# A nanobody against an XRE family transcriptional regulator

Target, an XRE family transcriptional regulator from Eubacteriaceae (possibly one domain of it): MRKTLIKRMIDEDITNSDLAKTIGVTERTVKNKISGELDFKLSEVLKIRNKHFPKEKIEALFEDFPDKQSDKFNTAHTCS

Starting nanobody, numbered sequentially along the chain: EVQLVESGGGLVQAGGSLRLSCVASGITSGFDFAAWYRQPPGNERDWVATIYDDETIPADSVKGRFTVSRDNAKNTLYLQMNSLEPEDTATYYCWDQSNRIWGQGTLVTVSS

The predicted pose of the binder on its target:
Amino acid sequence: MRKTLIKRMIDEDITNSDLAKTIGVTERTVKNKISGELDFKLSEVLKIRNKHFPKEKIEALFEDFPDKQSDKFNTAHTCS
Amino acid sequence: EVQLVESGGGLVQAGGSLRLSCVASGITSGFDFAAWYRQPPGNERDWVATIYDDETIPADSVKGRFTVSRDNAKNTLYLQMNSLEPEDTATYYCWDQSNRIWGQGTLVTVSS
Repeated sequence: MRKTLIKRMIDEDITNSDLAKTIGVTERTVKNKISGELDFKLSEVLKIRNKHFPKEKIEALFEDFPDKQSDKFNTAHTCS
Repeated sequence: EVQLVESGGGLVQAGGSLRLSCVASGITSGFDFAAWYRQPPGNERDWVATIYDDETIPADSVKGRFTVSRDNAKNTLYLQMNSLEPEDTATYYCWDQSNRIWGQGTLVTVSS
């Protein structure tokens, strides 16, 4: 579960629909990516940060990866 | 038109419990992304807790004391409040973030 992203969505009044439009997927797919059942692609992470959370750093916004913290700059290659 | 109506507020002694309900009227698919907020007298509205899908995230100030749940068959969001303190006195609001709709609020008063 991507709790940091959810918290920022709460703070900035962003919905699953907003993210779905931003990355070109369904709301159900957004929910599955936020739950951790699916991964975000690097391109999706960039689009979300740049459009909705431009003051946030990607690594802070998506820090809830299930992978180990030893490789913060490879978050897009993290397995579920 | 979707409307949210909170209920269950009232006067309760410190250490007591209350359960708030928020019923959605109109067409909705349930509370898949929703929250409780509260506004203490003379203060700004504060976030209390959020439910996202089947996961809940409480604010630090209520963690372990307040629990959010829902019953999609009844279009109802709940806030179970335990170990209430006078600082919990506020008007509590239901927020449906998916539809961007606020409820009208229910007053909770916790006496010392």

All structures here were modeled, and every effect on binding is a prediction drawn from them, not a measurement.

## CDR1 and CDR2 near the target's N-terminus

In trial 1, the Gly30Pro variant was predicted to bind about as well as the starting design. Neither residue made steady contact with the target from this CDR1 position, which may explain why a stiffer backbone mattered little. The starting design remained the baseline.

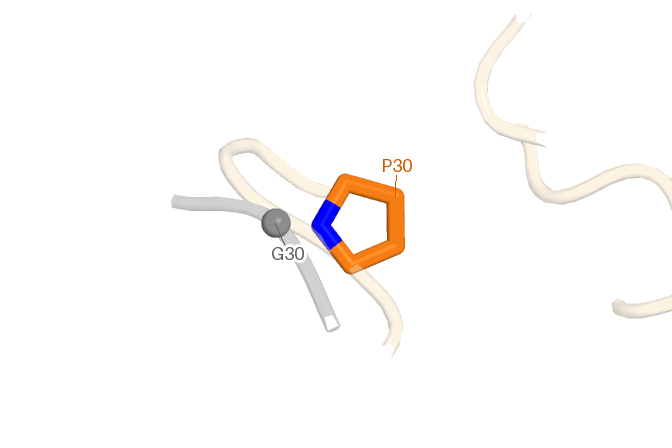
Gly30Pro, with no target residue near enough to draw; close-ups show old side chains in gray, new ones in orange and target residues in blue. Dashes in these pictures mark polar contacts in a single prediction; the description keeps to bonds found in a majority of the models.

In trial 2, with Asp32Val/Glu55Val/Ile57Asp engineered into the binder, the target was expected to find it a far looser partner. Asp32 in CDR1 had formed a salt bridge with target Lys31. In CDR2, Glu55 had rested against target Met1, and Ile57 against Lys3 and Ile6. The variant could not be placed reliably and was dropped. Losing the salt bridge or putting a charge beside Ile6 could each have been costly.

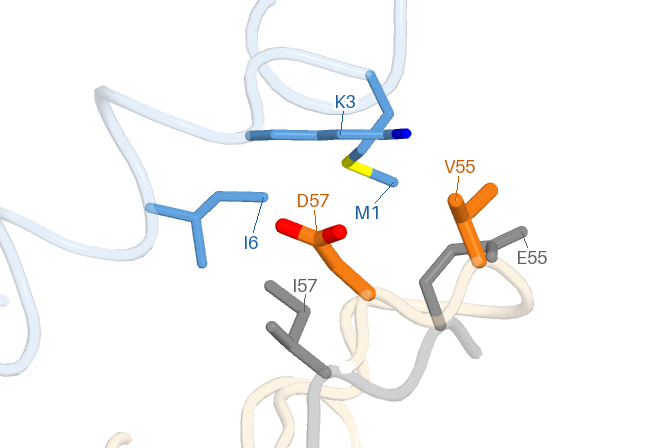
Ile57Asp and Glu55Val beside target Met1, Lys3 and Ile6.

Trial 3 put Phe33Tyr/Ile57Asp on the binder, and predicted binding fell sharply. Phe33, in CDR1, had lain on a hydrophobic patch formed by target Ile6, Met9 and Ile10. No dependable complex emerged, and the baseline stood. Both replacements brought polar groups to nonpolar contacts, but since Ile57Asp was present again, the effect of the tyrosine was unclear.

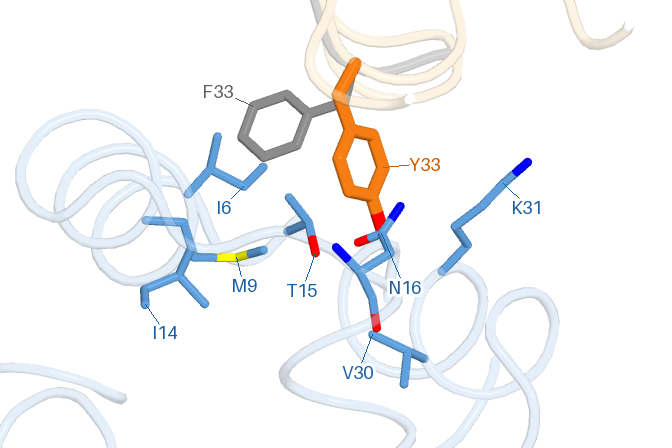
Phe33Tyr laid onto the baseline's pose, with target residues including Ile6, Met9 and Asn16.

## Position 52 and the CDR2 loop

In trial 4, the binder bearing Tyr52Phe/Ile57Val/Arg100Tyr was modeled as engaging the target far less tightly than the baseline. Tyr52 had nestled among target Met1, Ile6, Asn16, Lys31 and Ile34, hydrogen bonding to Asn16. Arg100, in CDR3, had formed salt bridges with target Asp13 and Asp18 and a hydrogen bond to the Asp13 backbone. The replacements removed a hydroxyl and a positive charge and shortened residue 57. With no trustworthy pose, these losses could not be weighed separately, and none was kept.

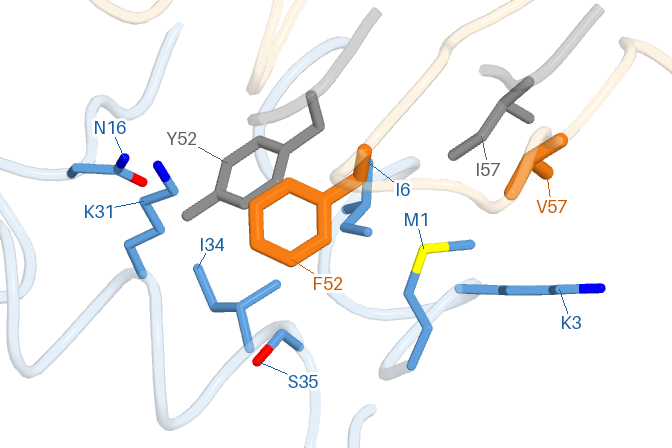
Tyr52Phe and Ile57Val with target residues including Met1, Lys3, Ile6 and Asn16.

In trial 5, the Tyr52Asp variant was predicted to bind much worse. Its placement was uncertain, and it was discarded, but this time a single replacement was responsible. Aspartate is short and charged, so it probably could not cover the nonpolar surfaces of target Met1, Ile6 and Ile34 as the ring had.

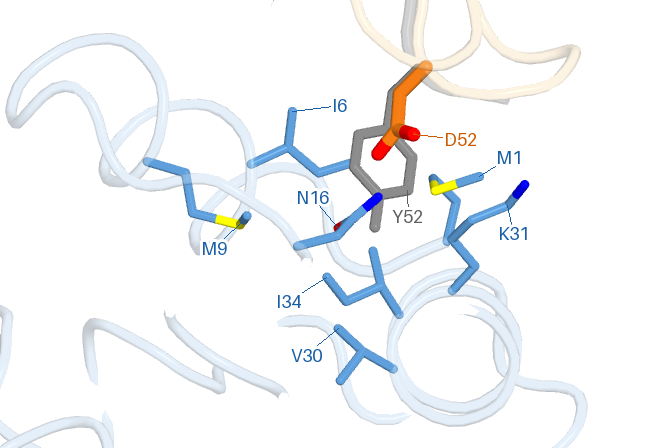
Tyr52Asp laid onto the baseline's pose, with target residues including Met1, Ile6, Asn16 and Ile34.

In trial 6, with Tyr52Trp/Asp54Gly/Glu55Tyr built in, the target was expected to find the binder a tighter partner. Trp52 met the same target residues as tyrosine and preserved the hydrogen bond to Asn16. Tyr55 lay against target Met1, as glutamate had, and position 54 had no steady contact before or after. Larger aromatic surfaces may have covered the site more fully, although no one replacement could be credited. All three entered the new baseline.

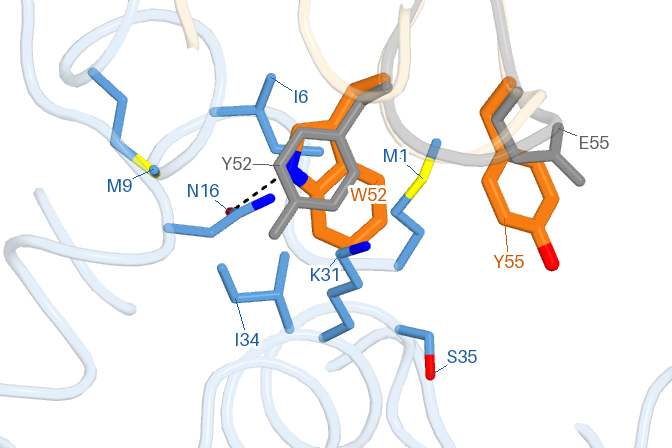
Tyr52Trp and Glu55Tyr with target residues including Met1, Ile6, Asn16, Lys31 and Ile34.

Trial 7 placed Tyr55Leu/Ser98Arg on the binder, and computed binding dropped far below the baseline. Tyr55 had covered target Met1, while Ser98 in CDR3 had only grazed Thr15. The variant gave no reliable complex and was set aside. Losing the ring may have mattered, or the long, charged arginine may have crowded the interface.

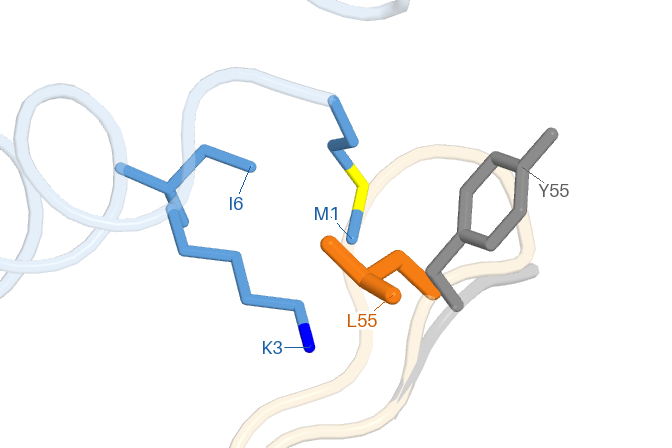
Tyr55Leu laid onto the baseline's pose, beside target Met1, Lys3 and Ile6.

## The hydrophobic patch and its surroundings

In trial 8, the binder bearing Phe33Thr/Thr50Met/Trp95Asn was predicted to engage the target much less tightly. In the baseline, Phe33 lay against target Met9, Ile10 and Thr15, Thr50 in CDR2 touched Ile10, and Trp95 in CDR3 brushed Asp13. Exchanging two aromatic side chains for small polar ones may have hollowed out the interface, but no credible pose was available to show it. The baseline was unchanged.

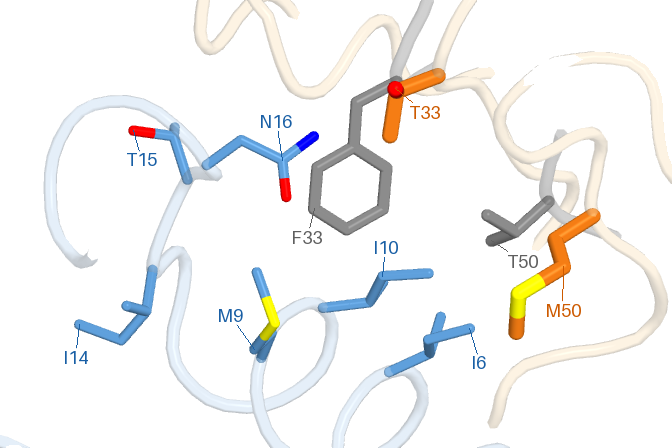
Phe33Thr and Thr50Met with target residues including Met9, Ile10 and Thr15.

In trial 9, the Asp53Leu variant was computed to bind far worse. Asp53, in CDR2, had made only slight contact with target Lys31, so the contacts did not explain the size of the loss or the variant's uncertain placement. A negative charge near that lysine may have helped, or aspartate may have supported the loop's shape. Asp53 stayed.

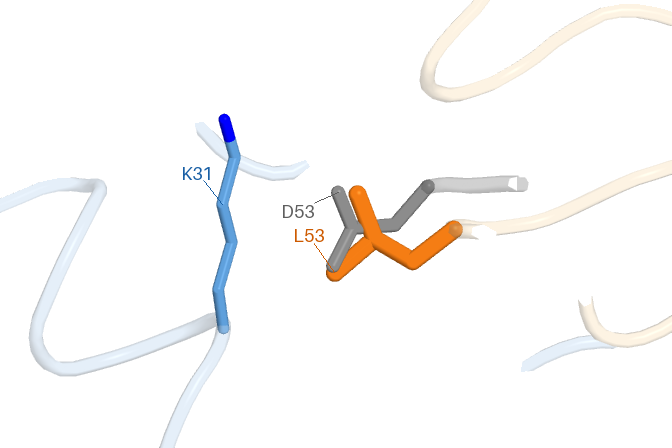
Asp53Leu beside target Lys31.

In trial 10, with Phe33Val as the only replacement, the target was expected to find the binder a much looser partner. The contacts with target Met9, Ile10 and Thr15 gave way to an unreliable model, and Phe33 was retained. Valine is nonpolar too, which suggested that hydrophobicity was not enough: the patch probably needed the reach and flat face of the ring.

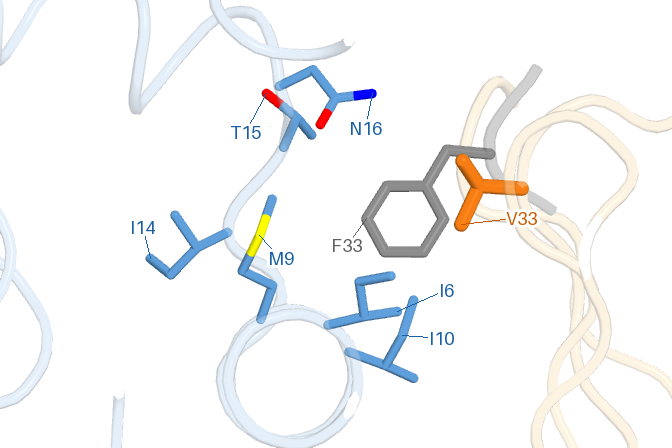
Phe33Val with target residues including Met9, Ile10 and Thr15.

Trial 11 brought Phe33Met/Tyr55Glu/Arg100Ile to the binder, and predicted binding went down steeply. The variant gave up the ring on the hydrophobic patch, restored the original glutamate beside target Met1, and removed the charge that had paired with Asp13 and Asp18. It had no convincing pose and was dropped. Glu55 had been compatible with the starting complex, making the other two replacements likelier causes.

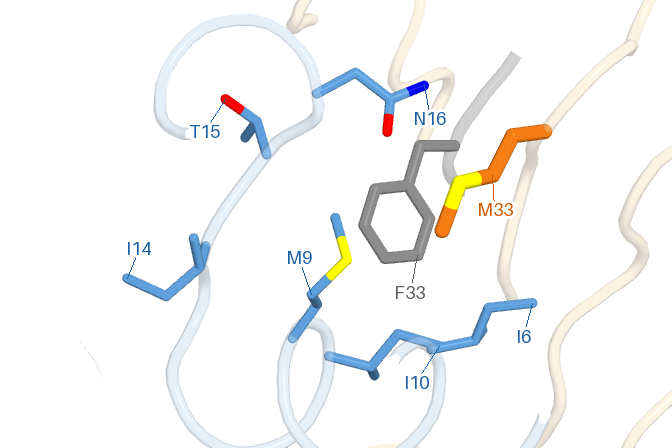
Phe33Met with target residues including Ile6, Met9, Ile10 and Thr15.

## CDR3 and the target loop around Asp13

In trial 12, the binder bearing Tyr55His/Gln97Lys was modeled as engaging the target far less tightly than the baseline. Histidine offered target Met1 a smaller, more polar ring. Gln97, in CDR3, had hydrogen bonded to the backbone of target Met9 and Ile14. Its amide can both donate and accept hydrogen bonds, whereas the lysine amine only donates, so that arrangement may have been disrupted. The model was too uncertain to tell, and neither replacement was kept.

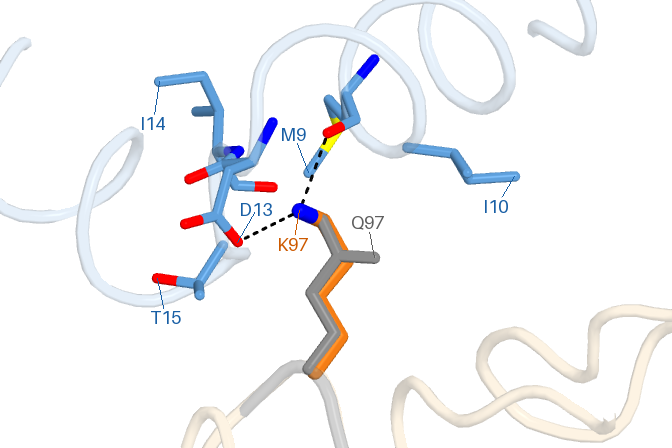
Gln97Lys with target residues including Met9, Asp13 and Ile14.

In trial 13, the Trp95Tyr/Ser98Asn variant was predicted to bind better. Where tryptophan had only brushed target Asp13, Tyr95 formed a hydrogen bond to it. Asn98 lightly touched target Thr15, as serine had, and also Asn16. The new hydrogen bond was a plausible source of the gain, though the replacements were not tested apart. Both joined the baseline.

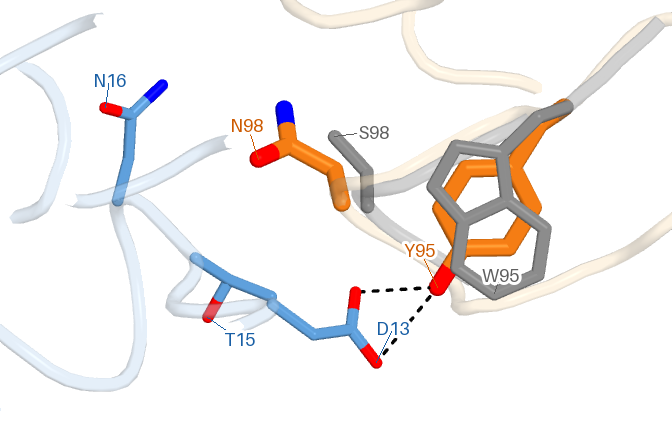
Trp95Tyr and Ser98Asn beside target Asp13, Thr15 and Asn16.

In trial 14, with Ile57Leu/Gln97Lys engineered in, the target was expected to find the binder a far looser partner. Leu57 touched target Lys3 and Ile6, where the baseline's isoleucine touched Ile6 and Lys7. Lys97 kept the backbone hydrogen bond to target Met9, leaned on Ile10, Asp13 and Ile14, and gained a salt bridge with Asp13, but lost the hydrogen bond to Ile14. As in trial 12, glutamine's backbone pairing may have been hard to replace, although Leu57 could have contributed. The variant was dropped despite its added salt bridge.

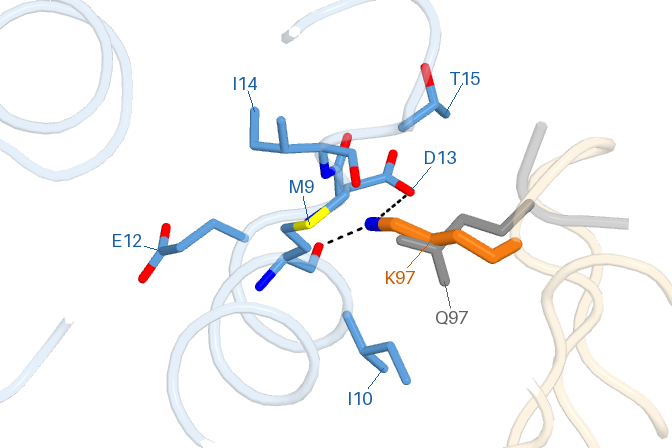
Gln97Lys with target residues including Met9, Ile10, Asp13 and Ile14.

## The base and tip of CDR2

Trial 15 put Thr50Ile on the binder, and predicted binding rose above the baseline. Threonine had touched target Ile10, and isoleucine reached both Ile10 and Lys7. The pose also shifted, bringing binder Phe33 against target Thr15, and binder Gln97 against Ile10 and Asp13. Isoleucine keeps threonine's branched shape while exchanging the hydroxyl for hydrocarbon, which probably suited Ile10 and the nonpolar stem of Lys7. Ile50 was carried forward.

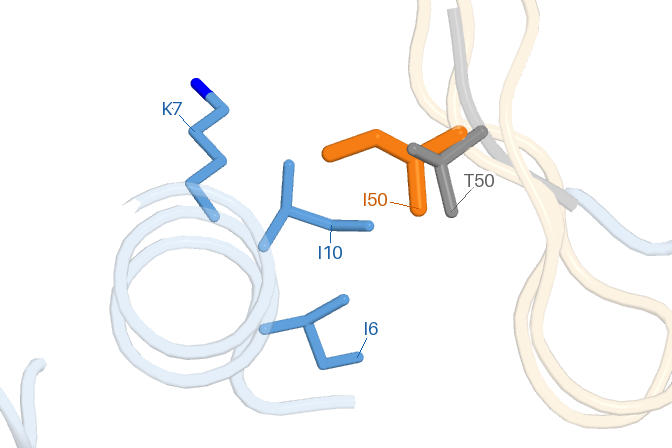
Thr50Ile, with the old binder laid onto the new pose, beside target Ile6, Lys7 and Ile10.

In trial 16, the binder bearing Asp53Pro/Gly54Asn was predicted to engage the target much less tightly. Asp53 and Gly54 had only skimmed target Lys31 and Phe73, respectively, so lost contacts said little about why no reliable complex formed. As in trial 9, the charge or structural role of Asp53 may have mattered, and both replacements also restricted the loop's backbone. The baseline stood.

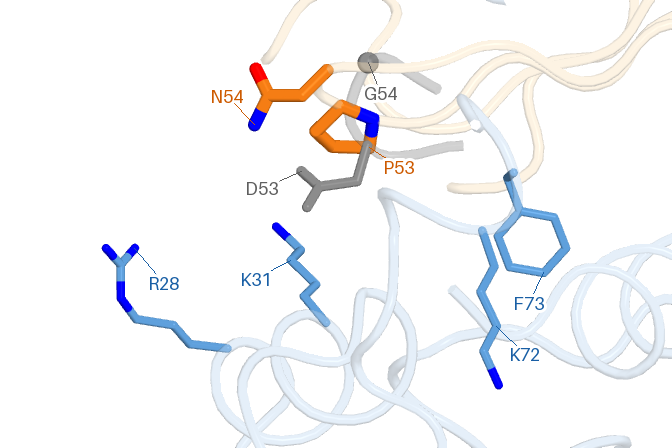
Gly54Asn and Asp53Pro near target Arg28, Lys31, Lys72 and Phe73.

## The whole interface

The best design came from trial 15 and carried Thr50Ile/Tyr52Trp/Asp54Gly/Glu55Tyr/Trp95Tyr/Ser98Asn. It was predicted to bind far better than the starting design, with a confidently modeled interface.

Final nanobody: EVQLVESGGGLVQAGGSLRLSCVASGITSGFDFAAWYRQPPGNERDWVAIIWDGYTIPADSVKGRFTVSRDNAKNTLYLQMNSLEPEDTATYYCYDQNNRIWGQGTLVTVSS

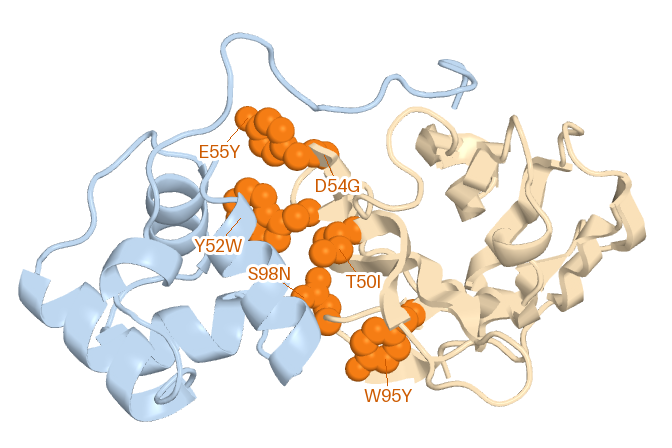
The final complex, with the target in pale blue, the binder in pale orange and side chains that differ from the start as orange spheres.

The predictions favored large nonpolar side chains over the target's N-terminal helix. Binder Phe33 covered target Ile6, Met9 and Ile10, Ile50 and framework Trp47 met Lys7 and Ile10, and Ile57 lay against Met1, Lys3 and Ile6. Position 52 suited a large aromatic residue able to hydrogen bond to target Asn16, and tryptophan appeared in the best design alongside Tyr55, which lay on target Met1 and Lys72.

Around that core, the models favored specific polar partners: binder Asp32 for target Lys31, Tyr95 for Asp13, Gln97 for the backbone of Met9 and Ile14, and Arg100 for Asp13 and Asp18. Support for these came from contacts and combined replacements only. Framework Asp46 remained close to the like-charged target Asp11, a possible repulsion that went untested.

The clearest things to avoid, each predicted to be very costly alone, were shrinking Phe33 to valine, putting aspartate at position 52, and replacing Asp53 with leucine despite its slight contact. Aspartate at 57, lysine at 97 and loss of Arg100 were also disfavored, though only ever in combination with other replacements.